User: The target is ClpS, the bacterial ATP-dependent Clp protease adapter protein.

Target sequence: MVNQESAVAEPGEATTVKSKPKNDPKRKKQPRYNVILWNDDDHTYDYVILMMRDLFGLALEAGFKIAETVDRTGKAICLTTTREHAELKRDQIHAYGRDALMARSKGSMSATIEPVE

Starting minibinder sequence: SAEIERQLERAVDKVKDLFSRLFAAHMAALRTGDQAAWAEEKRELRPVANSIARDLRRVRRDTTDPGALDHVTGLEDVVNAILRELNR

This is the structural model for those sequences.
């Protein structure tokens, strides 16, 4: 059973050559932000794995690694992305809700964002 | 009621077991590359998920307690997340 409080390594957002903004002389490289998921004792591994799937599209094994890292170290990086996208993902974590598999769960897990630099 | 509480506790256990089976099957499929076995296990798990959903609907009909109704809703949300995975 995977009901442990641990998480795995961060999923990196690698640069791909898909769609890029047109040249803009004022555009500088934008700082990247990490979305940090923080540990608490009121959420199961099941909850974290399913949340990572729903909100970040992570495969189940990648979500397990996030859960394991959160459990083991106290936090994990879920995504590294632009500031506005990181803010959206933080807010989605805060809205995901309590863990119905735990009677003591009272609300969502905590997330923050921080610049990579 | 004590009966509603027992039904909710059983539902929690069934959801945990369902997810454990799904996760174990997924990990096995990753290790072996056997996509047909993965698809077959998902097909076998779907009726289990639907049975839990039916149990939860029955609990919802059998209580007016707001705490129990909230718990049913939370469990329904988990079952639906599992069903989304089963239907991929």
């Amino acid at each position: 059973m995977v009901n442990q409080e641990s998480a795995v390594a961060e999923p990196g957002e690698a640069t791909t050559v898909k769609s890029k903004p047109k040249n803009d002389p004022k555009r500088k490289k934008q700082p990247r932000y990490n979305v940090i998921l923080w540990n608490d004792d009121d959420h199961t591994y099941d909850y974290v794995i399913l949340m990572m799937r729903d909100l970040f599209g992570l495969a189940l094994e990648a979500g397990f690694k996030i859960a394991e890292t959160v459990d083991r170290t106290g936090k994990a990086i879920c995504l590294t992305t632009t500031r506005e996208h990181a803010e959206l993902k933080r807010d989605q974590i805060h809205a995901y809700g309590r863990d119905a598999l735990m009677a003591r769960s009272k609300g969502s897990m905590s997330a923050t964002i921080e610049p990579v630099e | 009621s004590a009966e509603i509480e027992r039904q909710l506790e059983r539902a929690v256990d069934k959801v945990k077991d369902l997810f454990s089976r799904l996760f174990a099957a997924h990990m096995a499929a990753l290790r072996t590359g056997d996509q047909a076995a993965w698809a077959e296990e998902k097909r076998e798990l779907r009726p289990v998920a639907n049975s839990i959903a039916r149990d939860l609907r029955r609990v919802r009909r059998d209580t007016t307690d707001p705490g129990a109704l909230d718990h049913v809703t939370g469990l329904e949300d988990v079952v639906n997340a599992i069903l989304r995975e089963l239907n991929r």

Reply: All structures and binding outcomes here are computed predictions, with no experiment behind them.

User: Could the swap Phe19→Trp boost the binder's affinity for the target?

Reply: No, it is predicted to reduce binding sharply. Phe19, on the binder's first helix, rests against target Asp46, Ile49 and Leu50. With tryptophan, no reliable bound arrangement emerges, perhaps because the larger ring does not fit. The starting design remains the baseline.

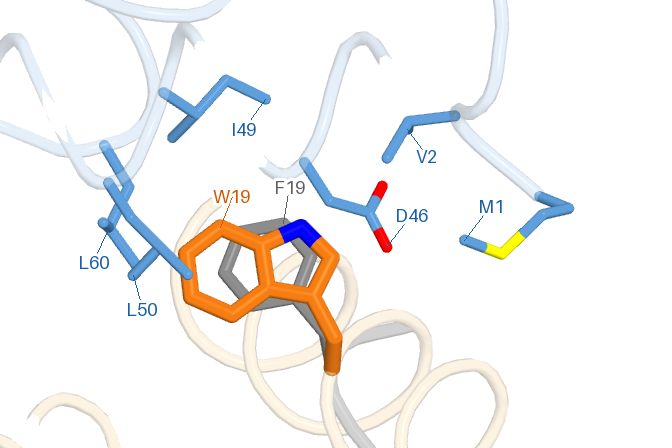
Phe19→Trp overlaid on the baseline pose, with the old side chain gray, the new one orange and target residues, including Asp46, Ile49 and Leu50, blue. Each close-up shows one of several predicted models, with close polar atoms joined by dashes; the text goes by what most predictions agree on, which may be fewer bonds.

User: Is it correct to say that His71→Gln outperforms the baseline?

Reply: No, it is predicted to underperform badly. His71, on the binder's third helix, hydrogen-bonds to the backbone of target Ala100. Glutamine can also donate a hydrogen bond, yet this variant cannot be placed with confidence, and the contacts do not say why.

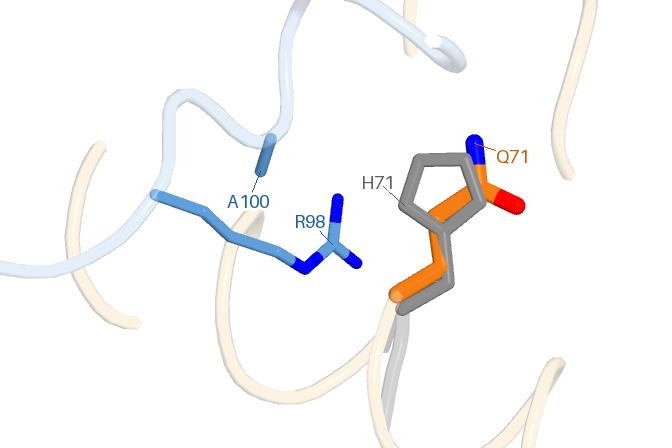
His71→Gln overlaid on the baseline pose beside target Arg98 and Ala100.

User: Does the Arg88→Glu variant bind more tightly than the baseline?

Reply: Yes, far more tightly in the prediction. Arg88, at the binder's tail end, holds a positive charge against target Arg53, and glutamate turns that likely repulsion into a salt bridge. The same target arginine also gains a backbone hydrogen bond with binder Arg84 and close contact with binder Glu85. This variant becomes the baseline.

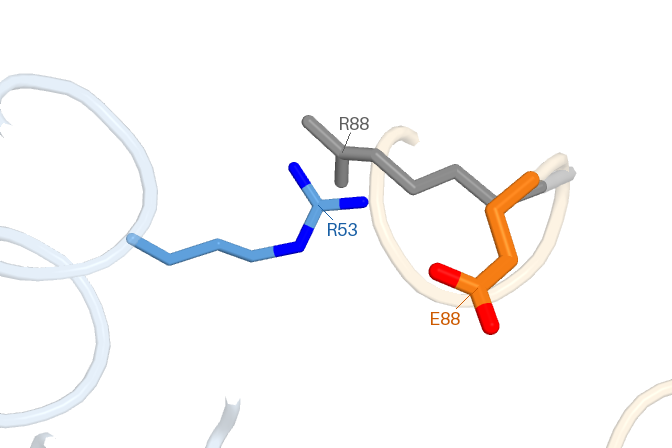
Arg88→Glu beside target Arg53.

User: Does Lys16→Glu push affinity up or down?

Reply: Predicted affinity goes a long way down. Either side chain at this first-helix position touches target Leu101, but elsewhere binder His26 and Arg84 lose hydrogen bonds, and binder Ile82 leaves target Leu50. A new negative charge in the vicinity of target Asp46 may shift the binder.

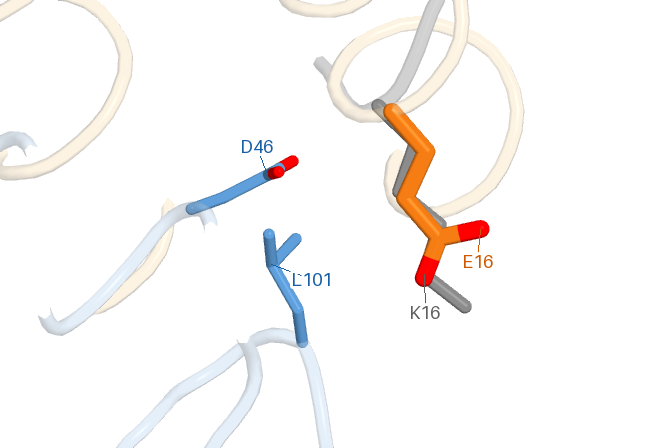
Lys16→Glu with target Asp46 and Leu101.

User: Does Phe19→Lys reduce binding?

Reply: Yes, predicted binding falls steeply. The ring that covers target Ile49 and Leu50 is gone, and no convincing complex forms. A flexible, charged lysine is probably a poor partner for that greasy patch, even with target Asp46 close by.

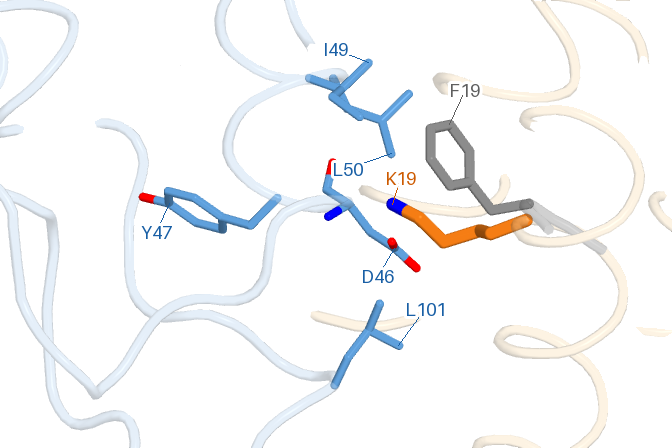
Phe19→Lys overlaid on the baseline pose near target Asp46, Ile49 and Leu50.

User: In the model, does His71→Asp tighten or loosen the complex?

Reply: It loosens the modelled complex greatly. In the baseline, binder His71 both lies against target Ala100 and bonds to its backbone, whereas the variant has no dependable placement. Aspartate may be too short to keep those contacts, though length would not explain the glutamine result.

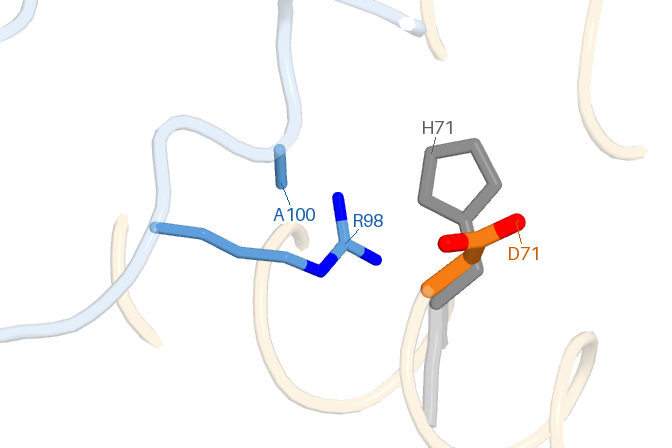
His71→Asp overlaid on the baseline pose with target Arg98 and Ala100.

User: Could His26→Ile/Leu75→Phe/Glu85→Ser boost binding?

Reply: No, it is expected to cut binding heavily. In the baseline, binder His26 touches target Leu60 and hydrogen-bonds to Glu61, binder Leu75 meets target Ala100, and binder Glu85 pairs with target Arg53 while touching Leu60. With all three changed, the docking becomes uncertain, and no single swap can be blamed.

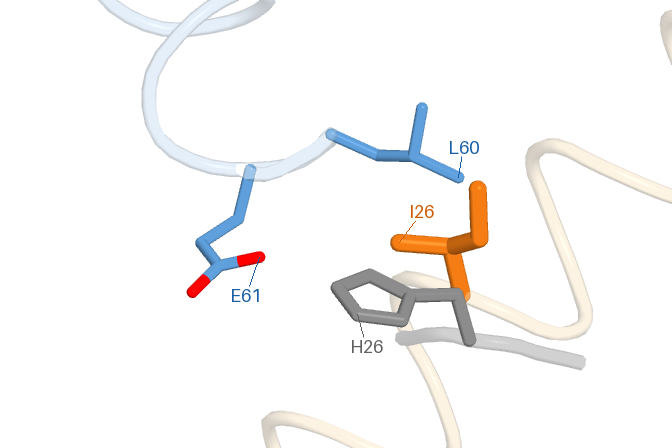
His26→Ile overlaid on the baseline pose beside target Leu60 and Glu61.

User: Is it fair to say that Arg84→Leu outperforms the baseline?

Reply: No, it underperforms in the prediction. Arg84, on the binder's third helix, makes a salt bridge with target Asp54 and a backbone hydrogen bond with target Arg53. Leucine keeps neither and only grazes Arg53, while binder Ile82 and Glu85 lose some packing. The charge pair seems useful, although this drop is milder than the earlier ones.

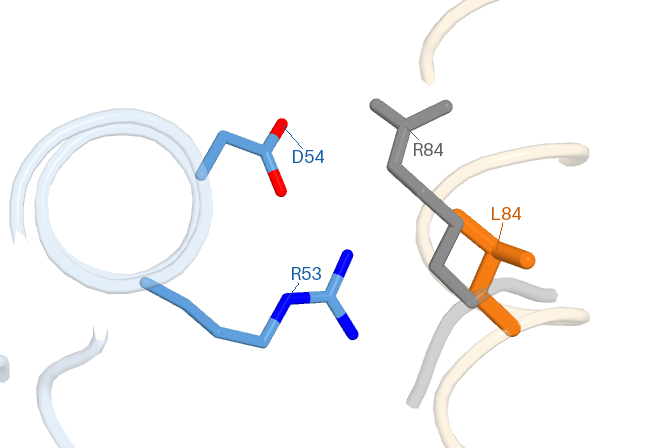
Arg84→Leu with target Arg53 and Asp54.

User: Does Met27→Arg/Leu30→Arg/Trp38→Ile bind more tightly than the baseline?

Reply: No, much less tightly, as modelled. Binder Met27 and Leu30 both lean on target Glu61. Arginines might seem natural partners for it, but neither forms a salt bridge: Arg30 stays in contact and Arg27 hardly reaches it. Binder His26 also loses its hydrogen bond to that glutamate. Position 38, on the binder's second helix, has no lasting target contact either way, though it could affect the fold. This round cannot separate the three effects.

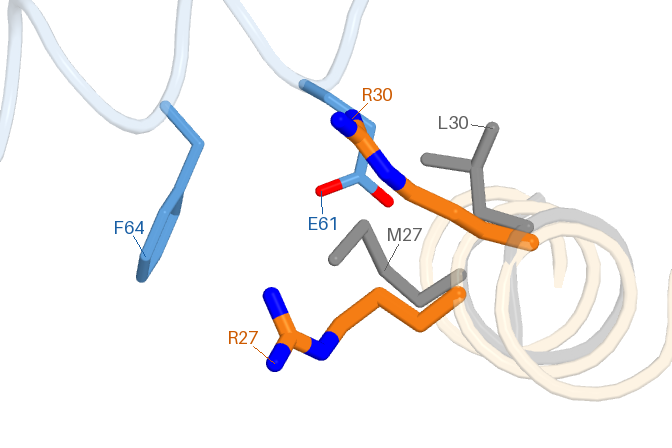
Met27→Arg and Leu30→Arg near target Glu61 and Phe64.

User: What is your view on Phe23→Leu: does affinity go up or down?

Reply: Down, and the computed drop is large. Phe23, on the binder's first helix, spans target Leu60 and Phe64, while leucine reaches only Phe64. Binder Lys16 gains a hydrogen bond to the backbone of target Leu101, and binder Met27 now meets Phe64, but these do not compensate. The broad ring appears to cover this hydrophobic surface better.

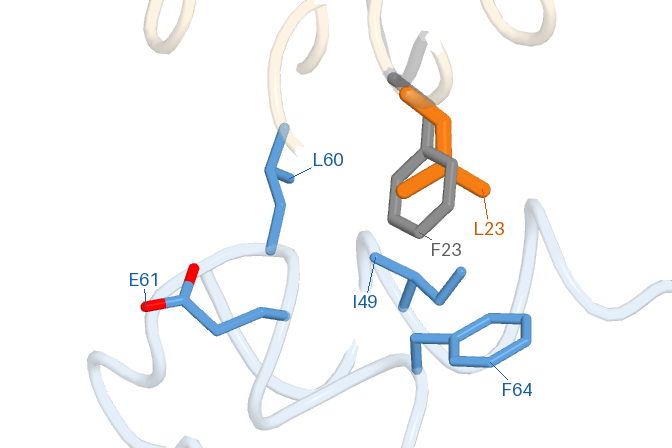
Phe23→Leu among target Ile49, Leu60, Glu61 and Phe64.

User: Does Val15→Gly/His26→Ile/Met27→Asn reduce binding?

Reply: Yes, severely, according to the prediction. These first-helix swaps replace Val15, which touches target Leu101, along with His26 and Met27, which both engage target Glu61. No trustworthy complex results. Glycine removes a side chain and tends to destabilize helices, but its share of the loss is unknown.

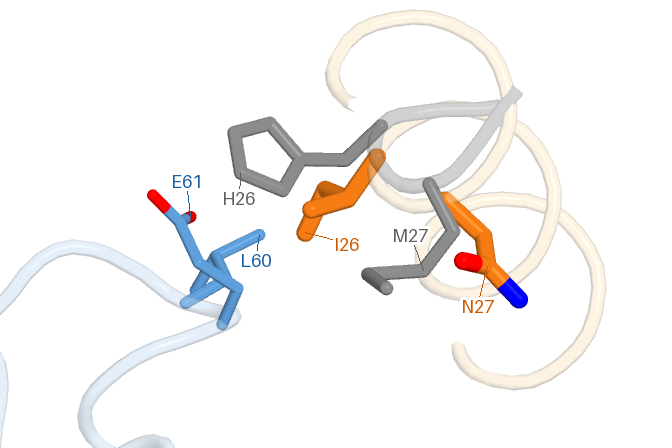
His26→Ile and Met27→Asn overlaid on the baseline pose beside target Leu60 and Glu61.

User: Does Phe19→Leu/His26→Arg/Val78→Ile tighten or loosen the modelled complex?

Reply: It loosens it greatly in the model. The binder gives up the Phe19 ring and the histidine that bonds to target Glu61, while Val78, which only brushes target Leu50 from the third helix, grows larger. The variant's position is unresolved. Earlier rounds make the loss of Phe19 a suspect, without isolating it here.

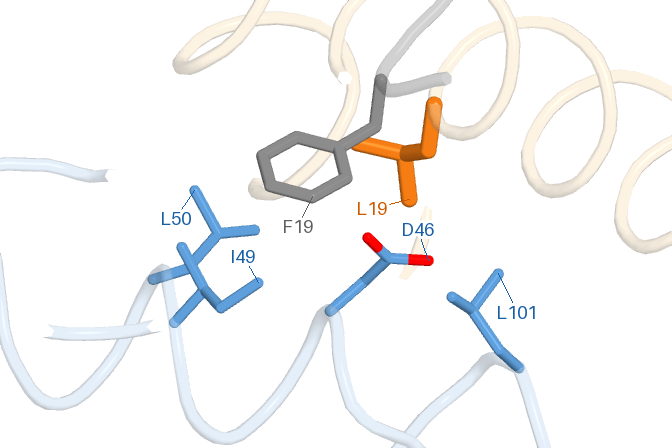
Phe19→Leu with target Asp46, Ile49, Leu50 and Leu101.

User: Could His71→Glu/Gly74→Glu/Glu85→Arg strengthen binding?

Reply: No, predicted binding is far weaker. On the binder's third helix, His71 bonds to target Ala100, Gly74 skims that residue, and Glu85 pairs with target Arg53. The variant finds no clear seat. Crowding near Ala100 and repulsion between two arginines are both plausible causes.

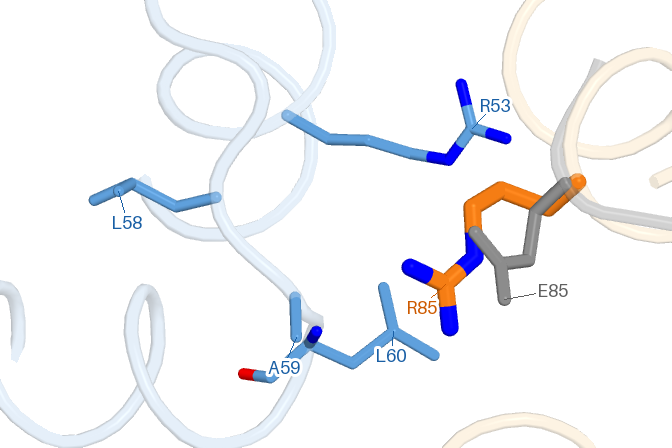
Glu85→Arg overlaid on the baseline pose near target Arg53 and Leu60.

User: Would it be correct to say that Glu85→Gln outperforms the baseline?

Reply: No, it is predicted to fall far short. Binder Glu85 lies against target Arg53 and Leu60 and forms a salt bridge with the arginine. Glutamine has nearly the same shape but no charge, and it yields no reliable complex, which suggests that the negative charge matters here.

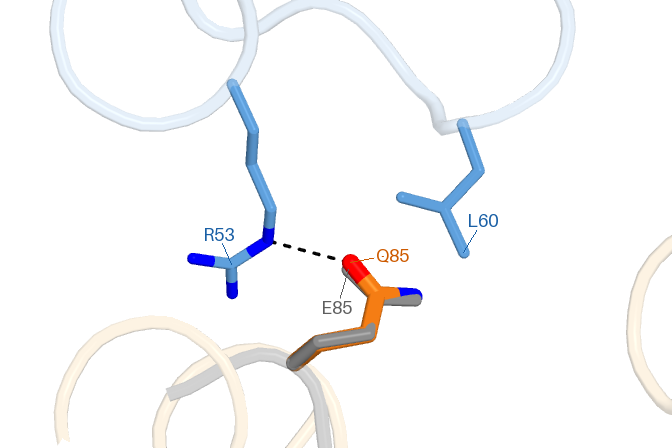
Glu85→Gln beside target Arg53 and Leu60.

User: Does the Glu88→Leu variant bind more tightly than the baseline?

Reply: No, it is expected to bind far less tightly. Leucine loses the salt bridge to target Arg53 and scarcely contacts it, and binder Arg84 loses its backbone hydrogen bond there too. The earlier gain from Glu88 therefore probably reflects attraction, beyond simply removing a repulsive charge.

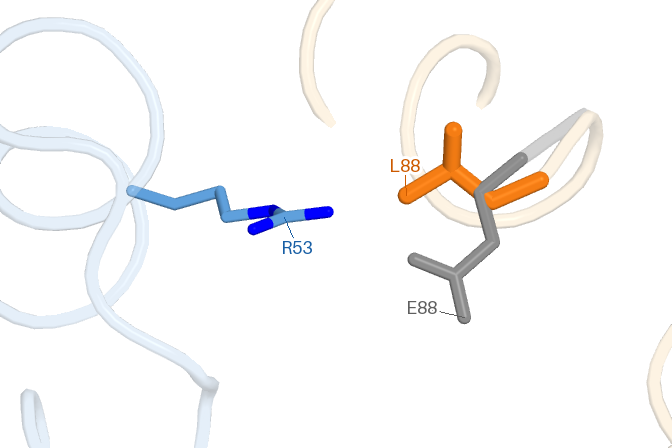
Glu88→Leu beside target Arg53.

User: Which way does His71→Gln/Ile82→Leu/Glu88→Arg push affinity?

Reply: Far down, in the prediction. It changes the binder's contacts with target Ala100 and Leu50 and puts a positive charge back beside target Arg53, leaving the binding mode uncertain. Gln71 and Arg88 have each fared poorly in single-swap comparisons, so little can be inferred about Leu82.

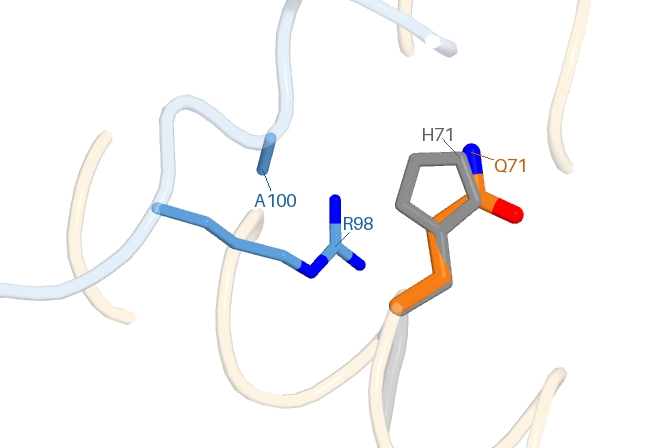
His71→Gln overlaid on the baseline pose near target Arg98 and Ala100.

User: With Glu88 in the binder, does Phe19→Trp reduce binding?

Reply: Yes, the predicted loss is again large. Phenylalanine sits against target Asp46, Ile49 and Leu50, while tryptophan still gives no credible docking. The added salt bridge at the binder's tail does not rescue what looks like a poor fit.

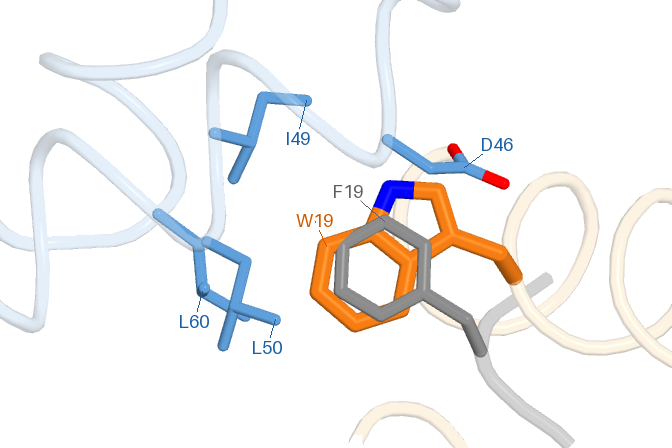
Phe19→Trp among target Asp46, Ile49, Leu50 and Leu60.

User: In the model, does Lys16→Ser/Phe23→Met/His71→Leu tighten or loosen the complex?

Reply: The modelled complex is much looser. Binder Lys16 normally meets target Leu101, binder Phe23 covers target Leu60 and Phe64, and binder His71 bonds to target Ala100. The variant cannot be positioned reliably. Methionine lacks the ring and leucine's side chain cannot hydrogen-bond, but any of the three swaps could contribute.

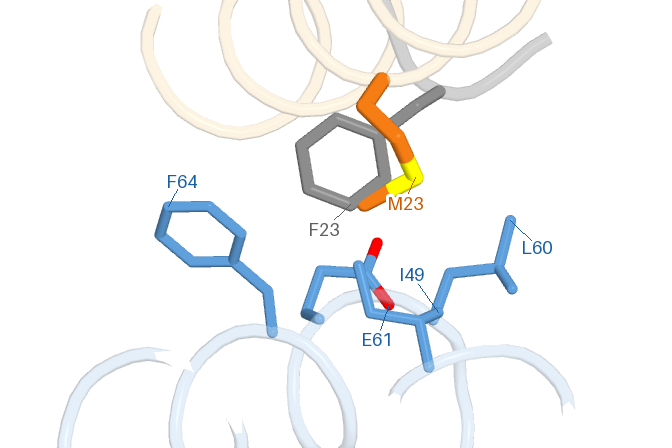
Phe23→Met among target Ile49, Leu60, Glu61 and Phe64.

User: Could Leu30→Val/His71→Gln/Ala81→Arg boost binding?

Reply: Yes, it is predicted to boost binding, and it becomes the baseline. Ala81, on the binder's third helix, touches only target Leu50. Arginine keeps that contact, adds a salt bridge to target Asp54, and both lies against and hydrogen-bonds to target Tyr96. Binder Gln71 retains the bond to the backbone of target Ala100 and adds one to target Arg98.

There are costs: binder Val30 only grazes target Glu61, binder Leu22 and Ile82 lose their packing, and binder Arg84 loses its backbone hydrogen bond. Arg81 is a tempting explanation for the gain, since Gln71 fares badly in earlier rounds. However, both of those variants carry Arg88, and nothing isolates the swaps in this setting.

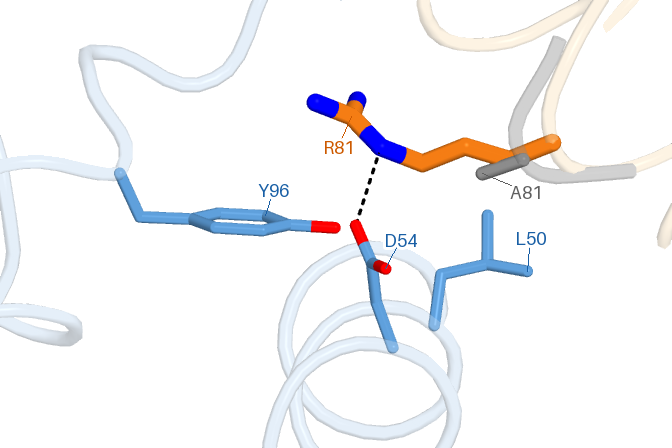
Ala81→Arg with target Leu50, Asp54 and Tyr96.

User: Which design comes out best overall?

Reply: The one carrying Leu30→Val/His71→Gln/Ala81→Arg/Arg88→Glu. It is predicted to bind far better than the starting design, and its interface is modelled with confidence.

Its sequence: SAEIERQLERAVDKVKDLFSRLFAAHMAAVRTGDQAAWAEEKRELRPVANSIARDLRRVRRDTTDPGALDQVTGLEDVVNRILRELNE

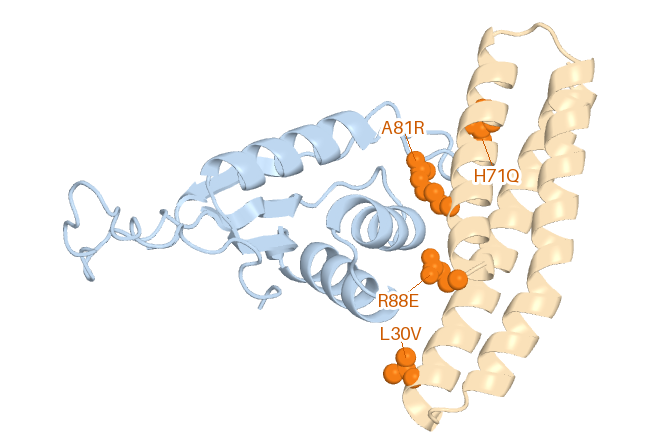
The whole final complex, with the target pale blue, the binder pale orange and the side chains that differ from the start as orange spheres.

User: What does this target want from a binder?

Reply: The predictions favor a hydrophobic center on the binder's first helix: Phe19 against target Ile49 and Leu50, and Phe23 across target Leu60 and Phe64. On one side, binder Val12, Val15 and Lys16 surround target Leu101, and on the other, binder His26 and Met27 engage target Glu61.

Along the third helix and tail, they favor complementary charges. Target Arg53 prefers acidic partners at binder positions 85 and 88, and target Asp54 is suited by arginine at 84 or, apparently, 81. Of these, Glu85 and Arg81 make the clearest contacts in the final model, with Arg81 also reaching target Tyr96. At the target's loop, binder Asp70 pairs with Arg98, binder Leu75 rests on Ala100, and binder position 71 hydrogen-bonds to the Ala100 backbone. Histidine serves there, while glutamine does so only in the design that also has Val30, Arg81 and Glu88.

The predictions argue against replacing either of those phenylalanines, putting an acid at binder position 16 or 71, trading Arg84 for leucine, or facing target Arg53 with neutral or positive side chains at 85 and 88.